Mutations in a minibinder designed against a Bacillota L7Ae family protein

The target was a protein of the ribosomal L7Ae/L30e/S12e/Gadd45 family from Bacillota, possibly one domain of it. The site comprised two helical stretches and their neighbouring loops, with exposed hydrophobic side chains bordered by charged, mostly basic, ones. The binder was a helical protein of 88 residues.

Target sequence: MKDKVLNYLGLAARGRLLVSGYNTCVFMIDKRKVRLLVIAEDLSENSIKKITGIAERKNVPYRIYGSMRELSHMTGKTDSGIFGVTDENLAKVISEKIDHRES

Starting binder sequence: MSLEEIKEILDKIEDVLEEIGEIIDESNMDDDMRKLLVIAAFNKYSADDFEEAVEKGEASEELKEKIKELLEELKEFKKEVEEKAKKQ

The predicted pose of the binder on its target:
């Protein structure tokens, strides 16, 4: 696996530093535990608008990256398109990797 | 310092991170230990907290020793990147 962003998300999941699913992520945002939301590119526009609206109101950084299939496969979660990284350092590293990715 | 030297060090860091993931998959590490290990892997100075928790945990001595080696390698690689960046 050569996609570093997906690898870091997979390691976050193994380390129990990743939560998944809309309801869980909203709950954890309300508890101020989410340091970065990662949102699948192939979610419906309505779903993206709902979760990004919440993130913006709560000042939670987010990135739209990867497909539902890629994210679910790497993290071992059921088909989910919304993930919350709960560790500040890991969130920073993942954000920087997404922002500096080269195609 | 060249971009190629930094890239080589970052690639070594990625290799160690992959090995840590494999260790988590192959071990019977509980959730608290997994969390501390991954935090230590991505935090410059969290390794001591992990090592303390490991001494009380159920991990084998071979597993504990391997993890300590990997975390020390990460620390040294990150330190090398910082030192090379300062010379810019």
């Amino acid at each position: 696996m050569k996609d570093k962003v997906l690898n870091y998300l997979g390691l976050a999941a193994r380390g129990r530093l990743l939560v998944s699913g809309y309801n869980t992520c909203v709950f954890m945002i309300d508890k101020r535990k989410v340091r970065l939301l990662v949102i699948a590119e192939d979610l419906s526009e309505n779903s993206i608008k709902k979760i990004t609206g919440i993130a913006e109101r709560k000042n939670v950084p987010y990135r739209i990256y990867g497909s539902m299939r890629e994210l679910s496969h790497m993290t071992g979660k059921t088909d989910s398109g919304i993930f919350g990284v709960t560790d500040e350092n890991l969130a920073k590293v993942i954000s920087e990797k997404i922002d500096h990715r080269e195609s | 310092m060249s971009l190629e030297e930094i890239k080589e060090i970052l690639d070594k860091i990625e290799d160690v991170l992959e090995e840590i993931g494999e260790i988590i998959d192959e071990s019977n590490m509980d959730d608290d230990m997994r969390k501390l290990l991954v935090i230590a892997a991505f935090n410059k100075y969290s390794a001591d907290d992990f090592e303390e928790a490991v001494e009380k945990g159920e991990a084998s001595e071979e597993l504990k020793e391997k993890i300590k080696e990997l975390l020390e390698e990460l620390k040294e690689f990150k330190k090398e990147v910082e030192e090379k960046a300062k010379k810019q």

All structures were predicted, and each effect came from comparing computed interface scores, with nothing measured. Every mutation was in the binder, and each mutant was built on and compared with the working design, the best found up to that point.

The first mutant combined Asp25Tyr and Val38Met. Asp25, in helix 1, had formed a salt bridge with target Arg14, while Val38, in helix 2, lay against target Leu11, Gly15 and Leu17. The pair gave a predicted loss and no reliable binding pose. Tyrosine gave up the charge pairing and methionine may have crowded a snug site, but their effects could not be separated.

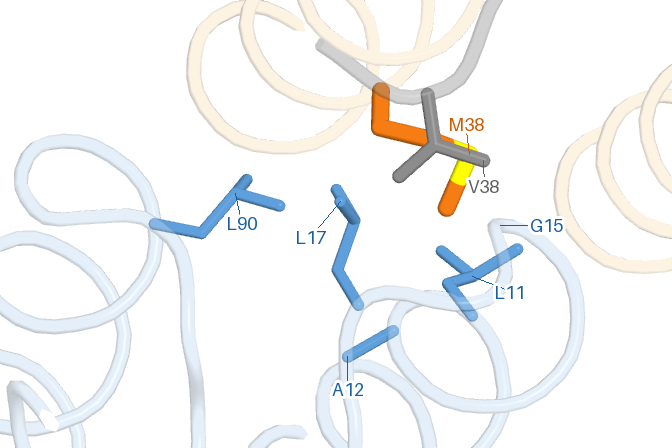
Val38Met near target Leu11, Gly15 and Leu17, with the old side chain gray, the new one orange and target residues blue. These views use one predicted model apiece and draw its polar contacts as dashes; the text goes by what most predictions agree on, which may be fewer bonds.

Glu14Phe and Arg34Gln came next. Glu14 had touched target Lys4 and hydrogen-bonded to target Tyr8; Arg34 had rested on target Gly15 and Arg16, despite sharing the latter's charge. This mutant scored below the working design and could not be placed with confidence. One plausible cost was the exchange of a hydrogen-bonding acid for a nonpolar ring beside lysine.

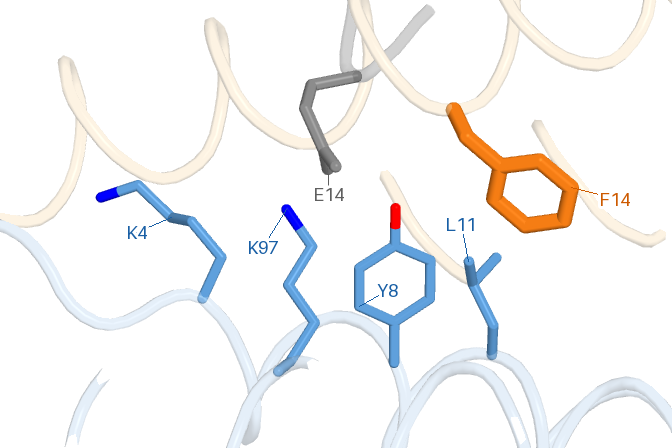
Glu14Phe with target Lys4, Tyr8, Leu11 and Lys97.

Phe42Met altered a helix 2 residue that sat on a hydrophobic patch formed by target Tyr8, Leu11, Leu90 and Val93. The result was a predicted loss, with an uncertain pose. In this background, the flexible methionine apparently did not make up for the ring's packing.

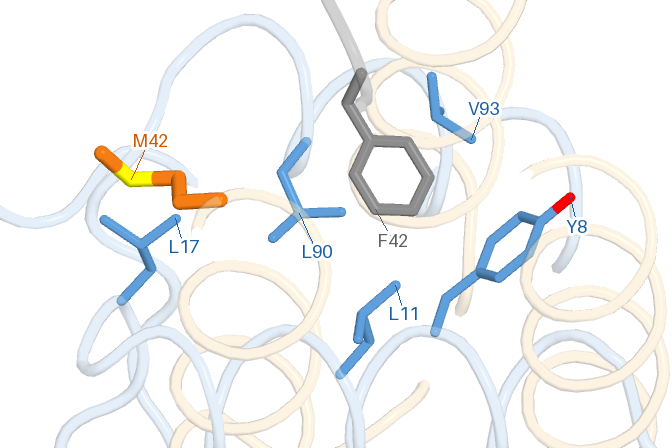
Phe42Met overlaid on the working design's pose, with target Tyr8, Leu11, Leu90 and Val93.

Lys12Arg was paired with Ile39Lys. Lys12 had no consistent contact with the target, whereas Ile39 touched target Leu17 and Asp87. The mutant showed a predicted gain and became the working design. Lys39 kept both contacts and added a salt bridge to Asp87, and binder Glu55 gained a hydrogen bond to target His100. Lysine plausibly suited this spot because its carbon chain could cover the leucine while its amine met the acid. Arg12 made no steady contact either, though a contribution from it could not be excluded.

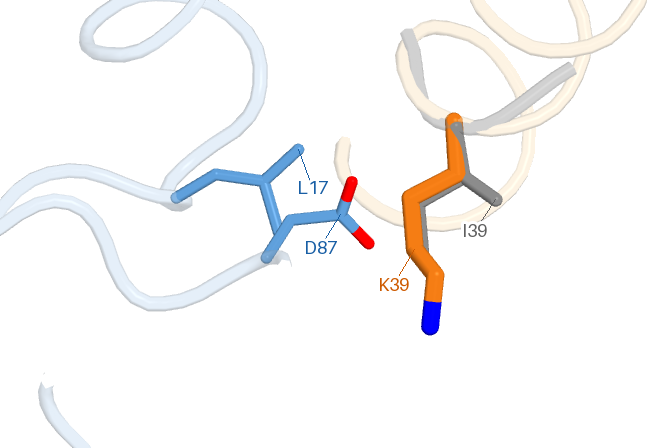
Ile39Lys with target Leu17 and Asp87.

Arg34Gln was then combined with Val38Phe, changing the residue that lay on target Gly15 and Arg16 and its neighbour on target Leu11, Gly15 and Leu17. A large predicted loss followed, with no dependable pose. As with methionine earlier, a larger side chain at 38 may not have fitted so close to the target backbone, although Gln34 could also have been responsible.

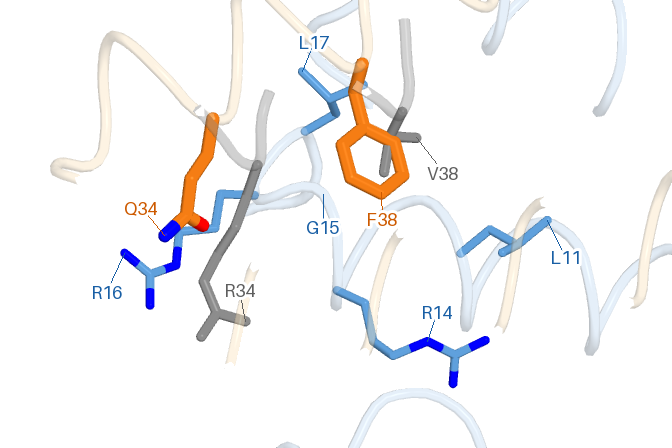
Val38Phe and Arg34Gln with target Leu11, Gly15, Arg16 and Leu17.

Another mutant carried Asp31Asn and Phe42Tyr. Asp31, in helix 2, had formed a salt bridge with target Arg16. Phe42 now touched target Tyr8, Leu11 and Leu90, with a backbone hydrogen bond to target Asn89. The mutant scored far below the working design, and its placement was unresolved. Neutralising the acid or bringing a hydroxyl into the hydrophobic patch could each have been costly.

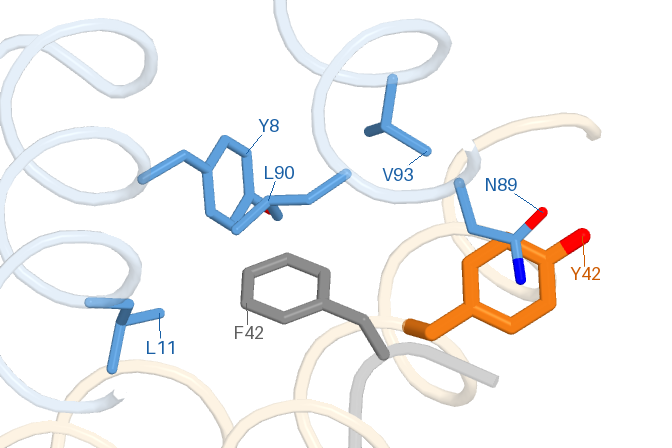
Phe42Tyr with target Tyr8, Leu11, Asn89, Leu90 and Val93.

Phe42Met was tested again, now in the presence of Arg12 and Lys39, replacing the ring that lay on target Tyr8, Leu11 and Leu90. It produced a large predicted gain and was carried forward. Met42 contacted target Tyr8, Leu90 and Val93. Elsewhere, binder Glu14 gained a salt bridge to target Lys4, and binder Glu18 lost a hydrogen bond to target Asn7. The same mutation had thus scored in opposite directions in two backgrounds. The Lys39 salt bridge may have steadied a pose in which a flexible side chain fitted better, but the contacts did not establish this.

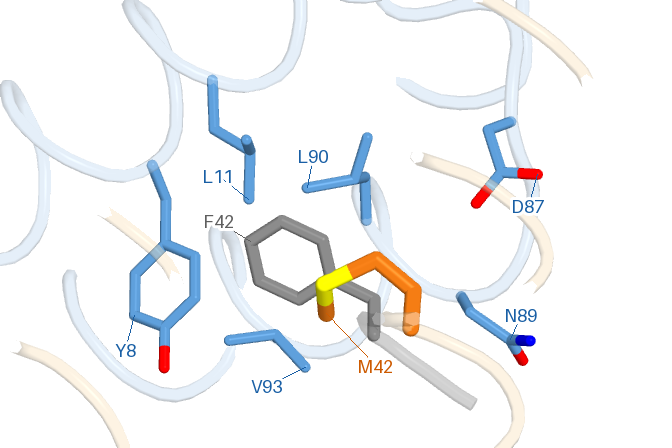
Phe42Met with target Tyr8, Leu11, Asn89, Leu90 and Val93.

Glu14Asp and Glu51Arg were introduced together. Glu14 had salt bridges to target Lys4 and Lys97 and a hydrogen bond to target Tyr8; Glu51, in helix 3, also paired with Lys97. The mutant scored above the working design and replaced it. Asp14 kept the glutamate's interactions, while Arg51 formed a salt bridge with target Glu96, albeit near the like charge of target Lys92. Binder Glu18 regained target Asn7, Met42 reached target Asn89, and binder Glu55 came close to the similarly charged Glu96. Either the shorter, less flexible acid or the new charge pair might have accounted for the gain.

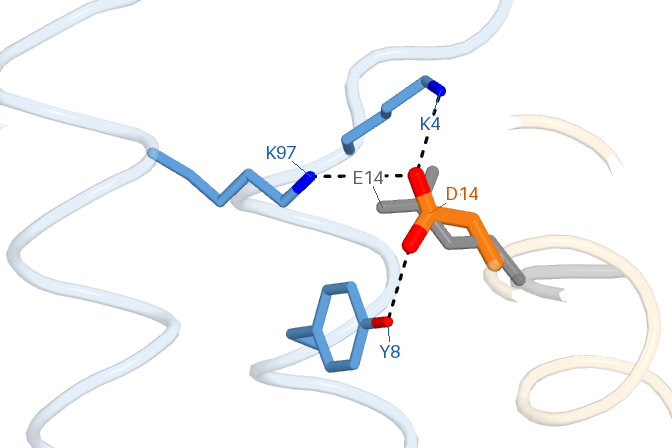
Glu14Asp with target Lys4, Tyr8 and Lys97.

Leu17Val and Gly21Leu both fell in helix 1, where binder Leu17 leaned on target Tyr8 and Gly21 only grazed target Leu11 and Arg14. The predicted loss was large, and no clear pose emerged. Valine may have been too short to reach the tyrosine, and leucine too bulky where the helix passed close to the target.

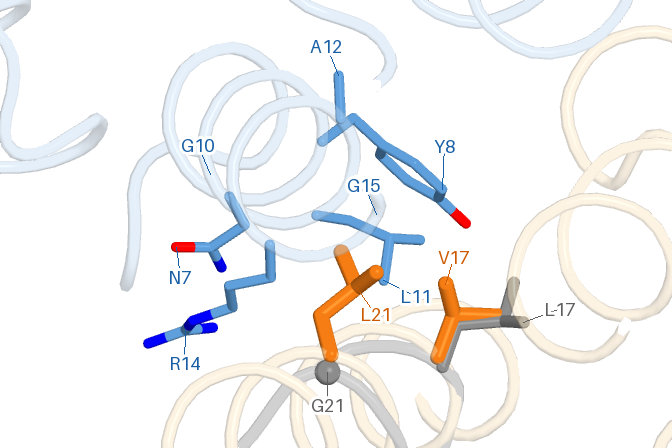
Gly21Leu and Leu17Val overlaid on the working design's pose, with target Tyr8, Leu11 and Arg14.

Gly21Leu was also tried with Arg34Lys, altering the glycine near target Leu11 and Arg14 and the arginine on target Gly15 and Arg16. This mutant scored far below the working design. It was modelled in a different pose, with Leu21 against target Asn23 and Phe27 and Lys34 making no lasting contact. The move was consistent with a lack of room at position 21 in the original arrangement, though neither mutation was tested alone.

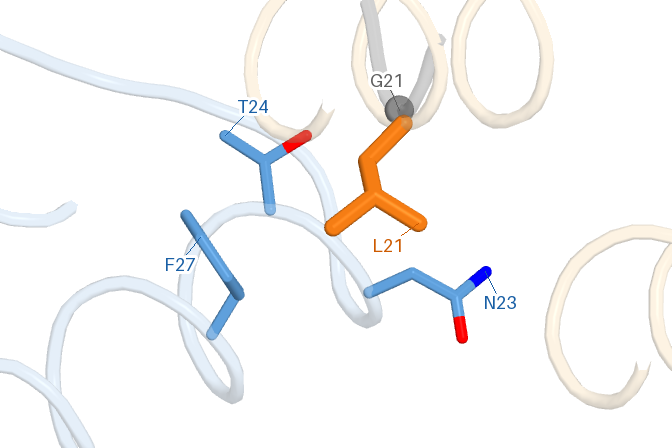
Gly21Leu, with the earlier binder overlaid on the mutant's pose, beside target Asn23, Thr24 and Phe27.

Lys35Asp was combined with Glu55Val. Lys35, in helix 2, had lain along target Arg16 and Leu17, and Glu55, in helix 3, had hydrogen-bonded to target His100 near target Glu96. The outcome was a large predicted loss without a trustworthy pose. Any benefit from placing an acid near Arg16 or removing one near Glu96 was presumably outweighed by lost packing or the missing hydrogen bond.

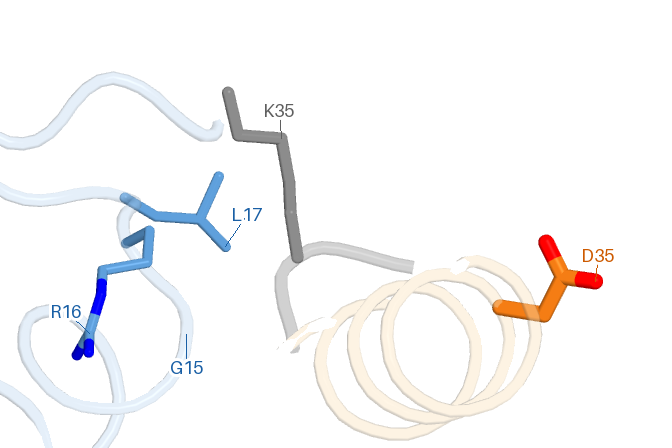
Lys35Asp overlaid on the working design's pose, with target Gly15, Arg16 and Leu17.

Glu18Ser and Lys39Glu changed two charged residues. Glu18, in helix 1, had engaged target Lys2 and Asn7, while Lys39 covered target Leu17 and paired with target Asp87. The score fell far below that of the working design, and the pose was uncertain. Serine could not replace the salt bridge to Lys2, and Glu39 would have faced another acid; both probably counted against the mutant.

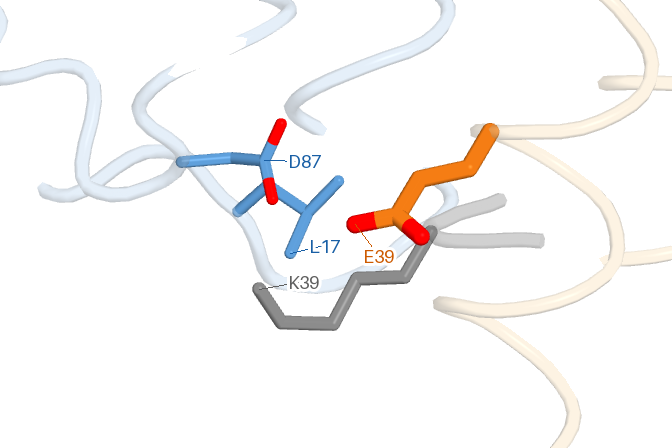
Lys39Glu with target Leu17 and Asp87.

Leu17Met and Gly21Tyr revisited the leucine on target Tyr8 and the glycine skirting target Leu11 and Arg14. Together they brought a large predicted loss and left the binder without a settled position. Tyrosine, like leucine, may have been too big for position 21, although Met17 could have shared the cost.

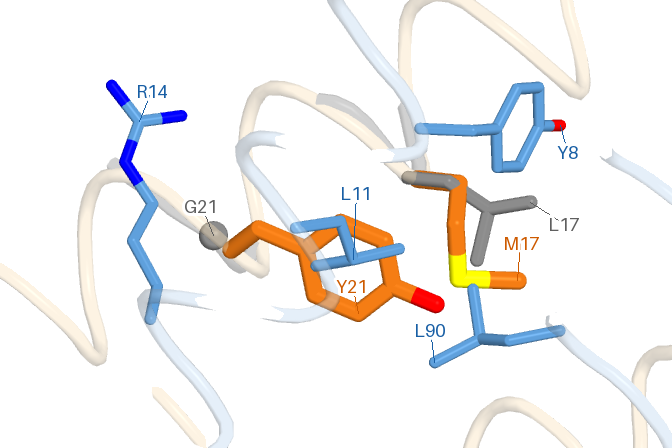
Gly21Tyr and Leu17Met overlaid on the working design's pose, with target Tyr8, Leu11, Arg14 and Leu90.

Ile24Leu was tested with Lys39Met. Ile24, in helix 1, had only brushed target Arg14, whereas Lys39 contacted target Leu17 and Asp87. This mutant ranked far below the working design, with no reliable pose. Methionine offered a similar length to lysine but no charge, so loss of the Asp87 salt bridge was the likelier explanation.

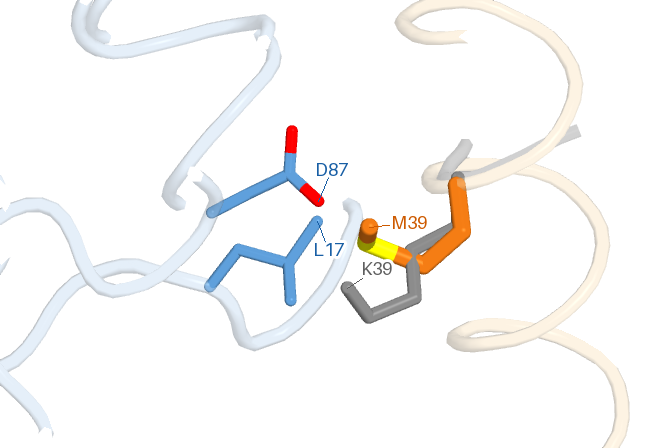
Lys39Met overlaid on the working design's pose, with target Leu17 and Asp87.

Leu17Val was next examined alone, shortening the binder side chain that rested on target Tyr8. It gave a large predicted loss and no confidently modelled complex. This mutation was therefore enough to explain the earlier result with Gly21Leu. Leucine's reach and shape probably mattered, and β-branched valine is also less favourable in a helix.

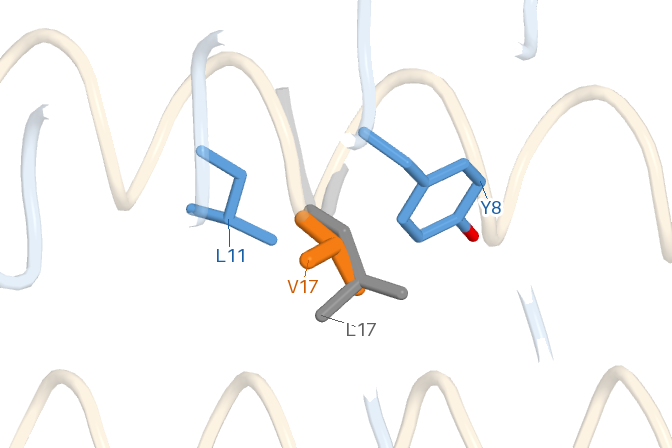
Leu17Val overlaid on the working design's pose, with target Tyr8 and Leu11.

Asp31Ser replaced the acid that paired with target Arg16. The mutant scored far below the working design and lacked a well-defined pose. As a single change, it suggested that this salt bridge was important, in line with the earlier mutant containing neutral Asn31.

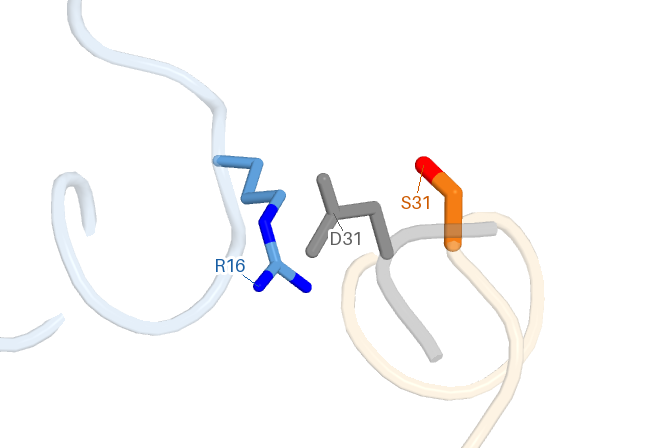
Asp31Ser with target Arg16.

Asp14Asn and Leu17Met changed two binder residues in contact with target Tyr8, the first of which also bridged target Lys4 and Lys97. A large predicted loss resulted, and the pose could not be resolved. Asparagine kept the size of aspartate without the charge needed for salt bridges, but methionine may also have packed less well than leucine.

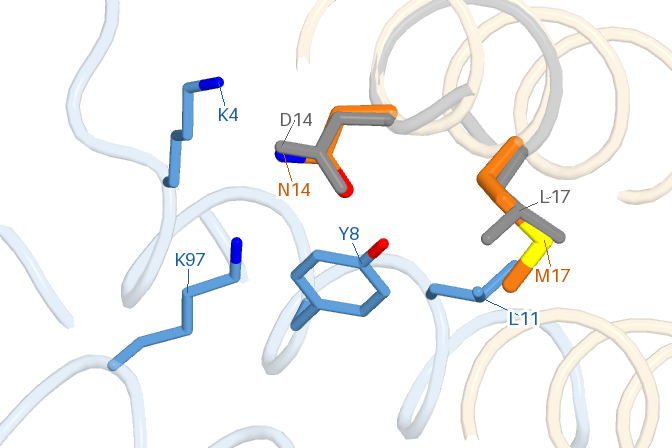
Asp14Asn and Leu17Met overlaid on the working design's pose, with target Lys4, Tyr8, Leu11 and Lys97.

Asp31Glu and Arg34Glu both lay beside target Arg16, which had paired with Asp31 and, along with target Gly15, touched Arg34. The pair scored far below the working design and yielded no convincing pose. Charge attraction alone would have favoured two acids here, so the longer reach at 31 or the loss of arginine's packing at 34 may have mattered more.

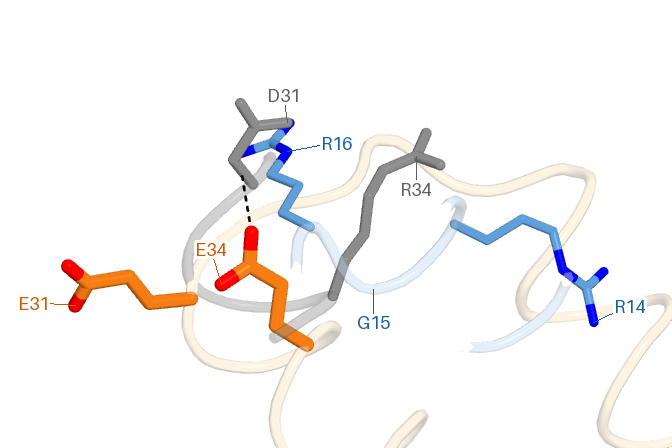
Arg34Glu and Asp31Glu with target Arg14, Gly15 and Arg16.

Lys35Phe replaced the side chain running along target Arg16 and Leu17. The predicted loss was large, again with an uncertain pose. A rigid ring, like the short aspartate tried before, may have been unable to follow this loop as the long, flexible lysine did.

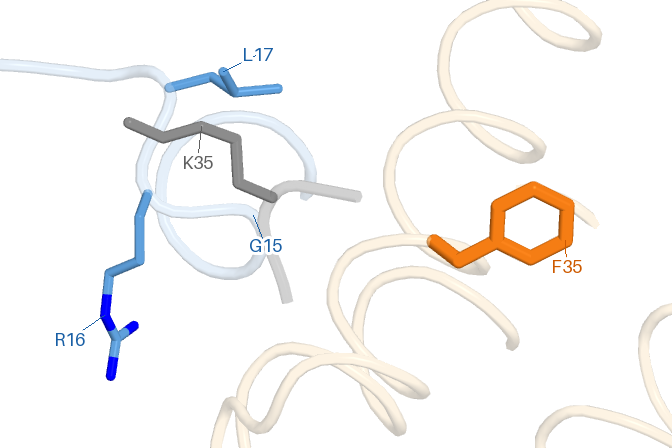
Lys35Phe overlaid on the working design's pose, with target Gly15, Arg16 and Leu17.

The best design overall carried Lys12Arg, Glu14Asp, Ile39Lys, Phe42Met and Glu51Arg. It scored far above the starting binder, and its interface was predicted with confidence.

Final binder sequence: MSLEEIKEILDRIDDVLEEIGEIIDESNMDDDMRKLLVKAAMNKYSADDFREAVEKGEASEELKEKIKELLEELKEFKKEVEEKAKKQ

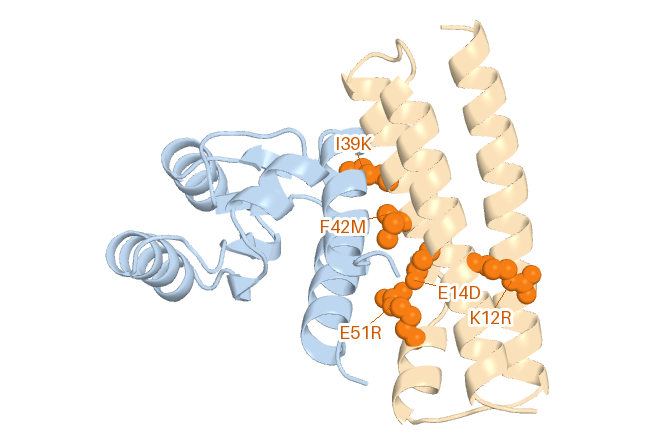
The whole final complex, with the target pale blue, the binder pale orange and side chains that differ from the start as orange spheres.

The predictions favoured a closely fitted hydrophobic centre. Binder Leu17 lay on target Tyr8, and Val38 on target Leu11, Gly15 and Leu17. Position 42 covered target Tyr8, Leu90 and Val93, with methionine preferred to phenylalanine only once Arg12 and Lys39 were present. Around this centre, the predictions favoured matched charges: an acid at 14 for target Lys4 and Lys97, aspartate at 31 for target Arg16, and lysine at 39 for target Asp87. Binder Glu18, Asp25 and Arg51 added salt bridges to target Lys2, Arg14 and Glu96, respectively, while Arg34 and Lys35 lined the loop at target Arg16.

The changes to avoid, on these predictions, were valine at 17, serine at 31 and phenylalanine at 35, each costly alone. Added bulk at 21 or 38, replacement of Arg34, and loss of the charge at 14 or 39 also appeared unfavourable, though that evidence came only from paired mutations.